Minibinder design against biphenyl 2,3-dioxygenase from Dehalococcoidia bacterium

Target sequence: MSEKTDGEIPFTPVGPADMLKPGESAIIEIEDDSIVLVNLRDGYFAIENRCSHDDGPLGQGRLVGYEIDCPRHGAKFDVRDGAAKSLPAFRPVASFPVRYNEDTDEIEVQYKKPEPPKVIEDPRGFNFNFS

Starting binder: MRLKGTMTNPEGTVKEIVMEIDFENEEPRAYLWNADDAEYGLPPAYQGEARKLSDTTWELNLPDKGDYYYQIDLTQISENKHEAKGWLRRR

A model of the two together, with the target as the first chain:
Amino acid sequence: MSEKTDGEIPFTPVGPADMLKPGESAIIEIEDDSIVLVNLRDGYFAIENRCSHDDGPLGQGRLVGYEIDCPRHGAKFDVRDGAAKSLPAFRPVASFPVRYNEDTDEIEVQYKKPEPPKVIEDPRGFNFNFS
Amino acid sequence: MRLKGTMTNPEGTVKEIVMEIDFENEEPRAYLWNADDAEYGLPPAYQGEARKLSDTTWELNLPDKGDYYYQIDLTQISENKHEAKGWLRRR
Repeated sequence: MSEKTDGEIPFTPVGPADMLKPGESAIIEIEDDSIVLVNLRDGYFAIENRCSHDDGPLGQGRLVGYEIDCPRHGAKFDVRDGAAKSLPAFRPVASFPVRYNEDTDEIEVQYKKPEPPKVIEDPRGFNFNFS
Repeated sequence: MRLKGTMTNPEGTVKEIVMEIDFENEEPRAYLWNADDAEYGLPPAYQGEARKLSDTTWELNLPDKGDYYYQIDLTQISENKHEAKGWLRRR
């Protein structure tokens, strides 16, 4: 019997709570995919390892504050929510909930395979203002 | 013409950008930069075609990977103010 969707996706252990020091990131393989796990002062964060512009491996990029730079063309993404912070990226990357399991002392990620971007016109679109 | 301003995506993230339309060539071209990159003379993040629709409106088409492109409809609102709206399209 099929379970519910987002609220029922399991958290998967990805490593011990001290696997990364603050300011460090790592590429984690999960379900035939890879993600970037980042430890910052306010906790662990996880995003898709694939740049939305050119599929570059984000986990090999430079992390400054909350932003990681795609190593190919320098597109910046916020690791907390995957938001595209600079061109050439227009679209965000997937982000995944992360939690600490105090019973096992492990970091867990709720991974869901990212969907390809849909070609759908948002009525709001991308808005430009020049003055 | 060269315009400095901001782009806001549907999720609300704001970026400072420079947009340029160059009508000097046989086919008008459009360019888009991060504002800092433009300031330092670096290559644009995107370039593509521009088409003048009227005295105050233009259509830009900026190729992305594969069959995708960004269509941007630029409008002059007043003498020194422009606005635009853009979408991801597929050819």

All structures and binding effects here are computed predictions, not experimental measurements.

Step 1. Lys15Met alters a strand 2 residue that touches target Lys85 and Ser86 and hydrogen-bonds to the target's Ala84 backbone. With this substitution, the binder is predicted to grip much better, and it becomes the reference. Met15 gives up the hydrogen bond but lies along the target loop from Ala84 to Leu87. A flexible, uncharged chain probably suits a patch flanked by lysine and leucine.

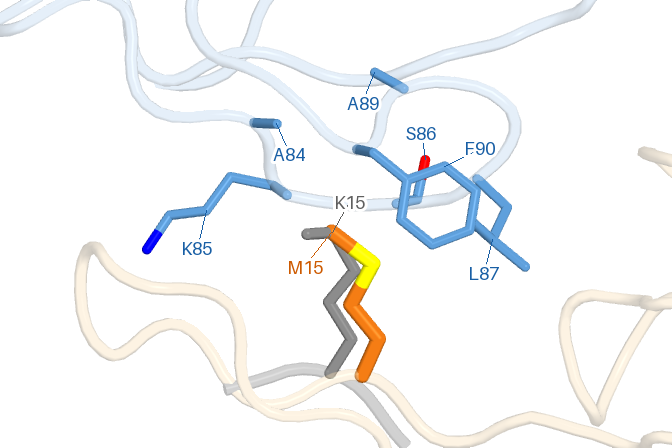
Lys15Met beside target Ala84 to Leu87, with the old side chain gray, the new one orange and target residues blue. In every panel, a dashed line is a polar contact in that particular model; the text counts only contacts that most of the models share.

Step 2. Gly86Tyr adds a ring in strand 7, where glycine pairs with the backbone of target Phe126. The calculations predict weaker binding, so the reference stands. Tyr86 reaches target Phe90, Phe126 and Phe128, but that pairing disappears, as does the one between binder Thr8 and target Asn127. The ring may wedge the strands apart.

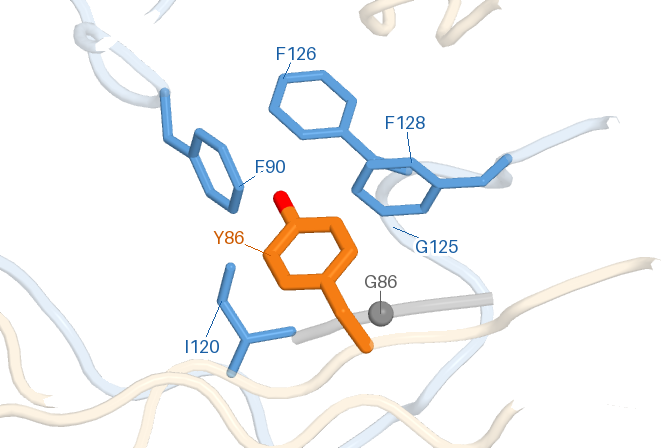
Gly86Tyr with target Phe90, Phe126 and Phe128.

Step 3. Ala45Ser, Ala84Ile and Arg89Ala come together. Binder Ala45 rests on target Pro88, binder Ala84 touches and backbone-pairs with target Phe128, and Arg89 grazes target Val119. Under this variant, interaction is predicted to be strongly disfavoured, and none is kept. Ile84 contacts target Phe128 and Phe130 but loses the pairing, while the other two positions keep their contacts. Crowding by the branched side chain is plausible, though untested alone.

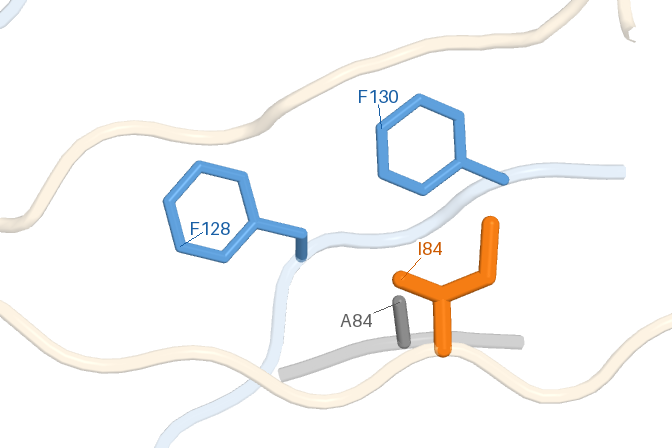
Ala84Ile with target Phe128 and Phe130.

Step 4. Ile72Ser, Asn80Ile and Ala84Ser replace two binder residues that lie against target Phe128, plus Asn80, a loop residue brushing target Phe130 and Ser131. This variant shows a large loss in predicted affinity and is dropped. The binder shifts position, and although Ile80 meets target Phe130, neither serine holds Phe128. Hydroxyls are probably poor substitutes for hydrocarbon around this ring.

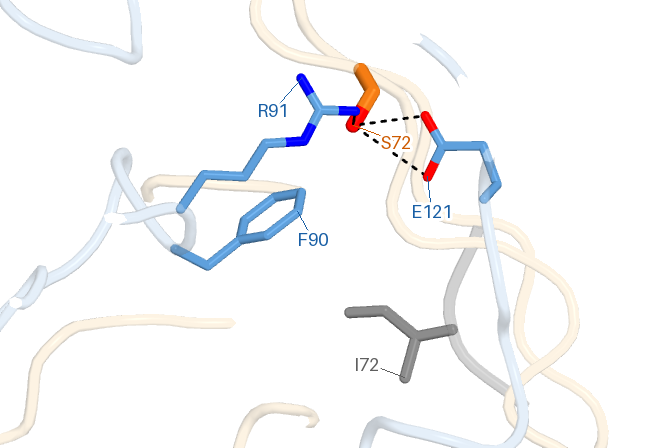
Ile72Ser near target Phe90, Arg91 and Glu121, with the old binder laid onto the new pose.

Step 5. Lys4Gln, Asp64Ile and Lys65Arg alter a residue skimming the target's C-terminus and two in strand 5, where Asp64 forms a salt bridge with target Arg91 and Lys65 with target Asp55. In the model they appear to impair binding, leaving the reference unchanged. Both bridges vanish: Ile64 finds no steady partner, and Arg65 bonds to the target's His53 backbone. Thinner polar contact here may be responsible, but the substitutions cannot be separated.

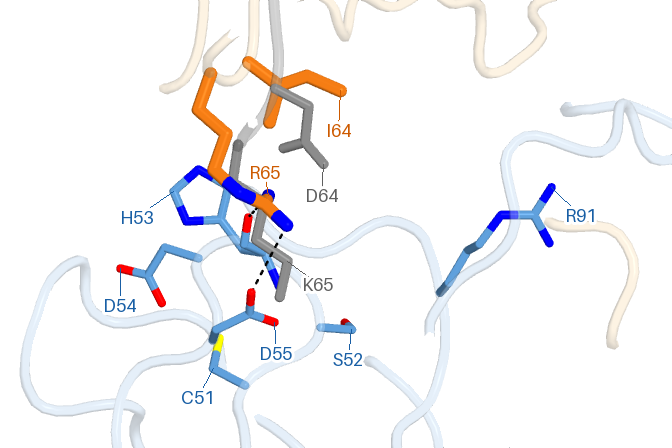
Lys65Arg and Asp64Ile with target His53, Asp55 and Arg91.

Step 6. Gly5Ser, Tyr68Leu and Arg89Val are next. Gly5 lightly touches target Asn129 and Phe130, Tyr68 covers target Pro117 and Val119, and Arg89 is marginal. With these, the modelled grip is worse, and they are discarded. Ser5 bonds to the target's Asn129 backbone, but Leu68 hardly reaches Val119, and binder His82 stops pairing with target Phe130. Either loss could outweigh the new bond.

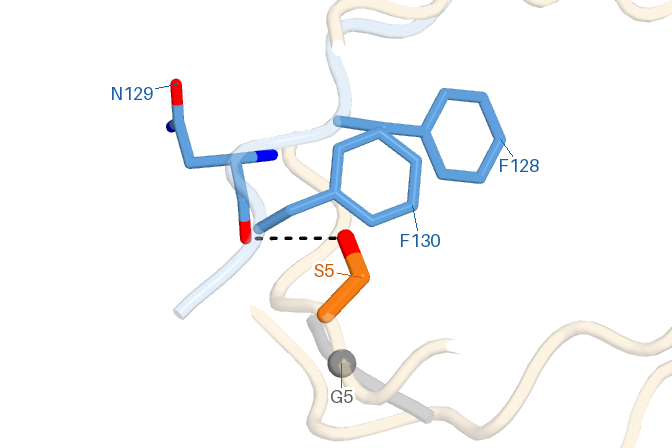
Gly5Ser with target Phe128, Asn129 and Phe130.

Step 7. His82Ala shortens a strand 7 residue that contacts target Phe130 through both side chain and backbone. Binding is predicted to stay about the same, and the reference keeps histidine. Ala82 preserves both interactions, suggesting that the imidazole adds little.

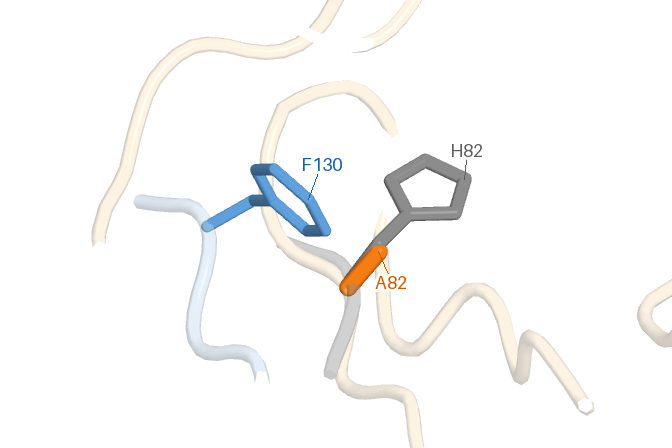
His82Ala with target Phe130.

Step 8. Thr8Leu, Ala45Tyr and Tyr70Thr are combined. Thr8 pairs with the target's Asn127 backbone, Ala45 touches target Pro88, and Tyr70 lies against target Phe90 and Phe126 while hydrogen-bonding to Arg91. Under this variant, the computed interaction is disfavoured, so it is set aside. Leu8 keeps its pairing and Tyr45 adds target Leu87, but Thr70 only grazes Phe90. Removing a ring from this aromatic cluster is the likeliest cost.

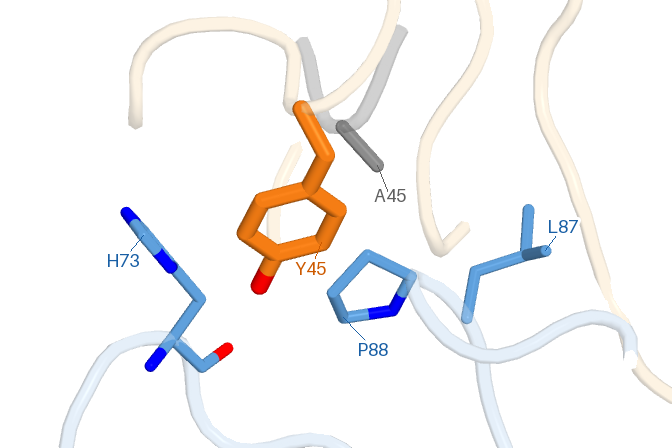
Ala45Tyr with target His73, Leu87 and Pro88.

Step 9. Tyr46Ile, Leu62Phe and Gly86Ala act on three strands. Tyr46 contacts target His53, Pro88 and Phe90, Leu62 has no steady partner, and Gly86 pairs with target Phe126. This variant brings a gain in predicted affinity and becomes the reference. Ile46 retains only target Pro88, Phe62 makes no lasting contact, and Ala86 trades backbone pairing for packing against target Phe126 and Phe128. A methyl may fit where tyrosine was too large, though the contacts do not settle which substitution helps.

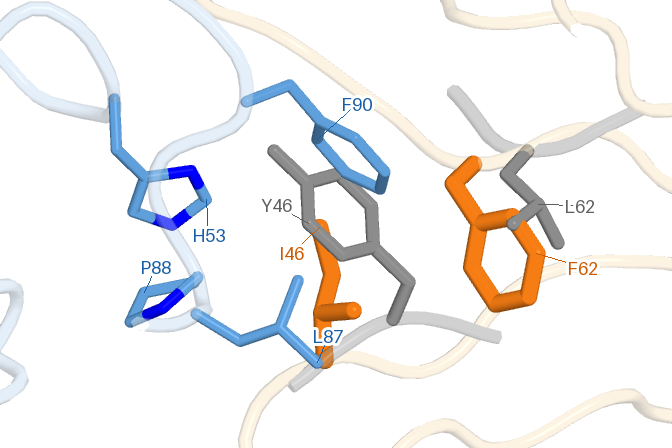
Tyr46Ile and Leu62Phe with target His53, Pro88 and Phe90.

Step 10. Glu83Val removes a charge from strand 7, in faint contact with target Phe128 and Asn129. It appears to have little effect on predicted binding and is not adopted. Val83 is equally peripheral, probably because the side chain points away from the interface.

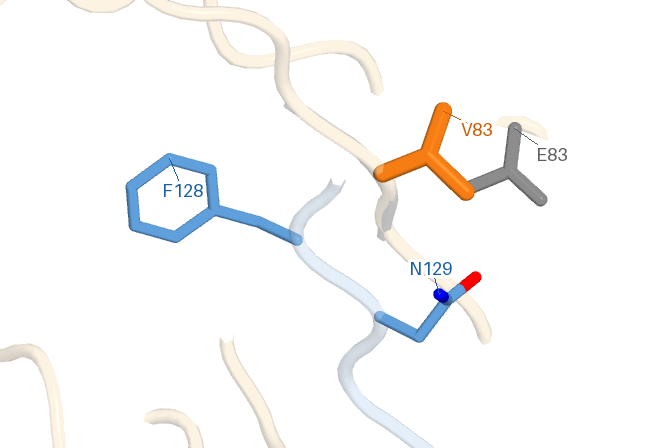
Glu83Val with target Phe128 and Asn129.

Step 11. Glu27Pro, Thr75Glu and Asn80Asp change two residues lacking steady target contact and one that brushes target Phe130 and Ser131. With all three, the predicted grip is about the same, and the reference stays. The new residues engage no more than the old, which likely explains the tolerance.

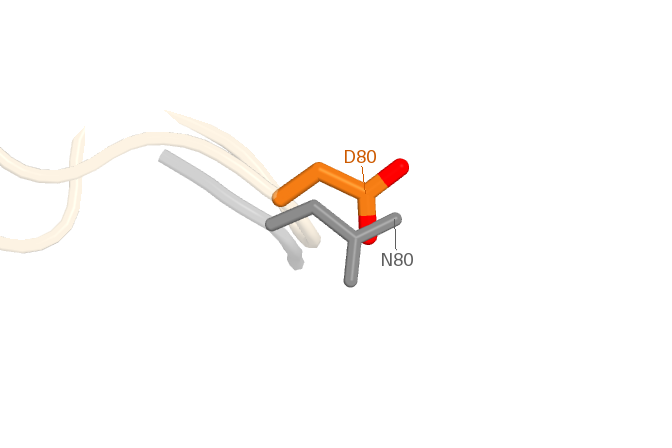
Asn80Asp, with no target residue close enough to draw.

Step 12. Asp64Pro, Ala86Glu and Leu88Phe replace the binder's partners for target Arg91, for Phe126 and Phe128, and for Ile120, respectively. The calculations predict much weaker binding, and the set is rejected. Phe88 adds target Arg91 and Pro117, but Pro64 loses the salt bridge and Glu86 leaves Phe128. A carboxylate among phenylalanines and a proline within a strand are both plausible liabilities.

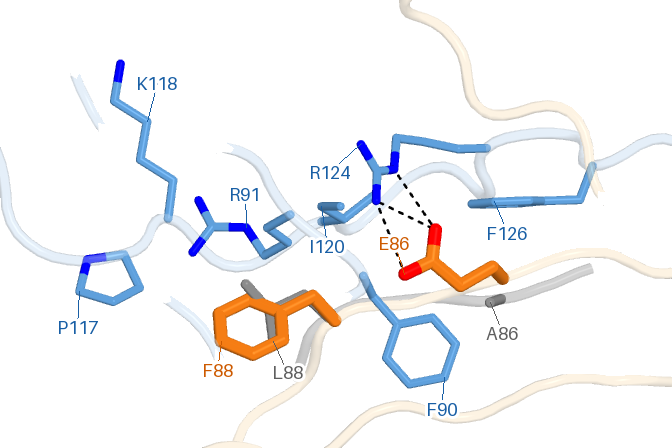
Leu88Phe and Ala86Glu with target Arg91, Pro117, Ile120 and Phe126.

Step 13. Lys52Gln neutralises a strand 4 residue with no steady target contact. Under this variant, interaction is expected to be essentially unaffected, so lysine remains. Gln52 also finds no partner, presumably sitting too far away to matter.

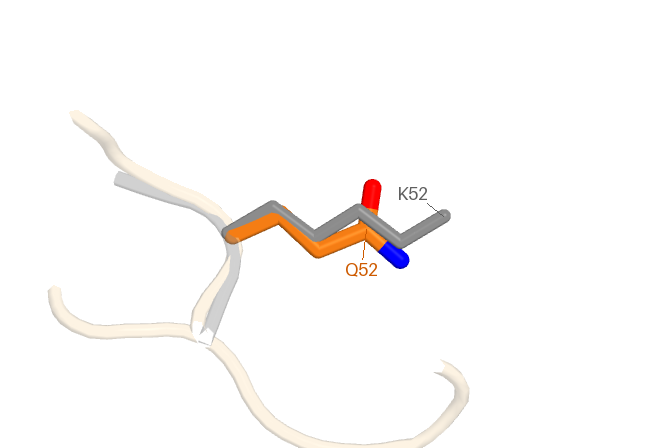
Lys52Gln, with no target residue within drawing range.

Step 14. Pro10Leu alters a loop residue resting on target Gly125 and Phe126. The variant shows no real change in computed affinity and is not carried forward. Leu10 keeps target Phe126 and exchanges Gly125 for Ile120, apparently an even trade between nonpolar contacts.

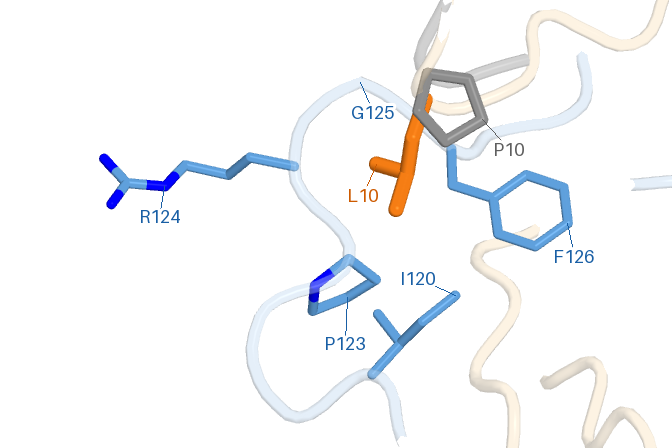
Pro10Leu with target Ile120, Gly125 and Phe126.

Step 15. Ala86Asn puts an amide where a methyl meets target Phe126 and Phe128. It appears to impair modelled binding, so alanine stays. Asn86 bonds to the target backbone at Gly125 and Phe126, but binder Ala84 stops pairing with target Phe128, and binder Tyr70 loses its bond to target Arg91. Together with the tyrosine and glutamate variants, this suggests little room at position 86.

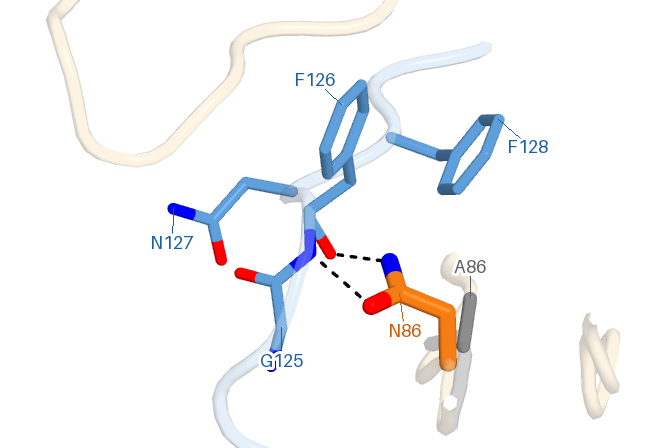
Ala86Asn with target Gly125 to Phe128.

Step 16. Asp64Thr, Gly66Tyr and His82Met replace the salt bridge partner of target Arg91, a loop glycine without steady contact, and the histidine against target Phe130. With these, the binder is predicted to grip better and becomes the reference. Thr64 bonds to the target's His53 backbone, Tyr66 bonds to target Asp55 and touches Pro117, and Met82 stays on Phe130 without backbone pairing. The added contacts may explain the gain, though none is isolated. The Asp64 bridge is evidently dispensable in this setting.

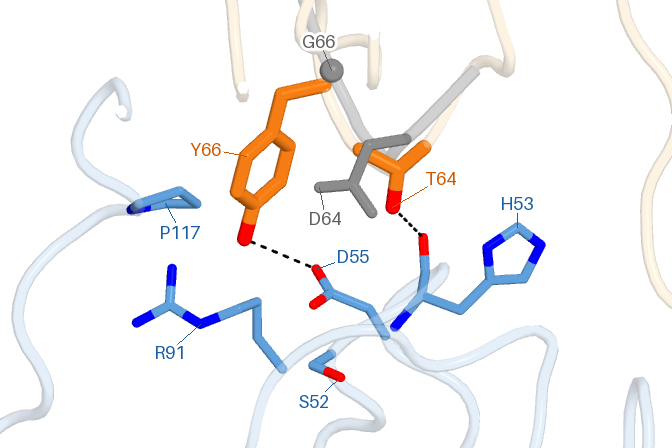
Asp64Thr and Gly66Tyr with target His53, Asp55, Arg91 and Pro117.

Step 17. Glu11Tyr changes a loop residue that now forms a salt bridge with target Arg91 and lies against Pro92. Binding is predicted to weaken sharply, and glutamate is retained. Tyr11 touches both residues but cannot pair with the charge, and binder Lys65 again sits near target Arg91. With Asp64 gone, Glu11 probably supplies the countercharge this arginine needs.

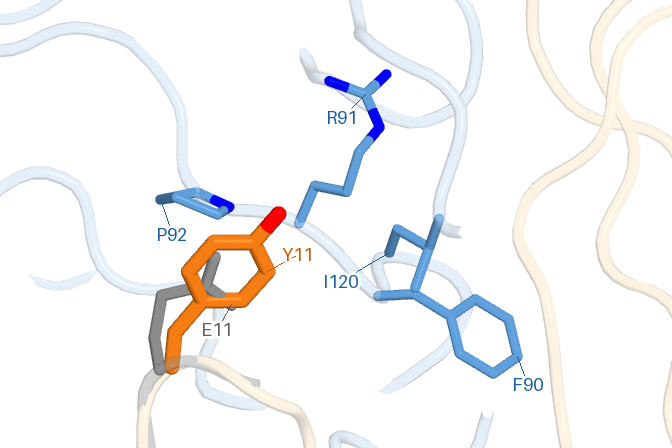
Glu11Tyr with target Arg91 and Pro92.

The best design is the reference from step 16, carrying Lys15Met, Tyr46Ile, Leu62Phe, Asp64Thr, Gly66Tyr, His82Met and Gly86Ala. It is predicted to bind far better than the starting binder, with a confidently modelled interface.

Final binder: MRLKGTMTNPEGTVMEIVMEIDFENEEPRAYLWNADDAEYGLPPAIQGEARKLSDTTWELNFPTKYDYYYQIDLTQISENKMEAKAWLRRR

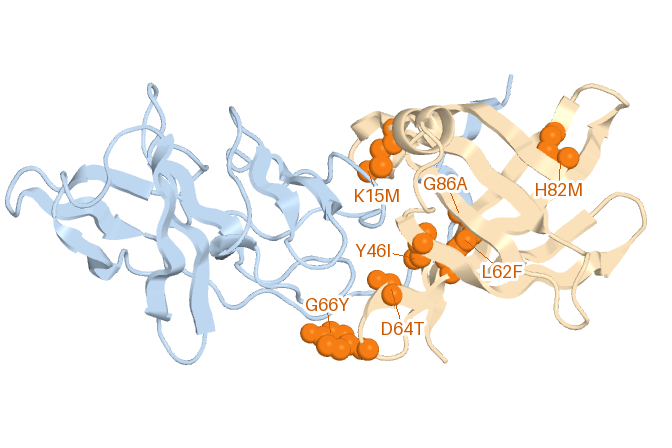
The final complex, target pale blue and binder pale orange, with side chains that differ from the start as orange spheres.

The predictions favour a binder that pairs its first strand, through Lys4, Thr6 and Thr8, with the target's C-terminal strand, and surrounds target Phe90, Phe126, Phe128 and Phe130 with nonpolar side chains. Binder Met7, Tyr70 and Ile72 supply bulk there, while positions 84 and 86 do best with small alanines. Methionine at binder position 15, along the target's Ala84 to Leu87 loop, is the clearest single gain.

At the polar edge, they favour an acid within reach of target Arg91, here Glu11. Binder Thr64, Lys65 and Tyr66 offer hydrogen bonds and a positive charge to target His53 and Asp55, and Tyr68 covers target Pro117, although these were tested only in combinations.

They argue against large or polar residues at binder position 86, leaving target Arg91 without a countercharge and, less certainly, replacing binder Ala84 or shrinking Tyr68, Tyr70 or Ile72. The substitutions tried at binder positions 10, 27, 52, 75 and 83 make little predicted difference.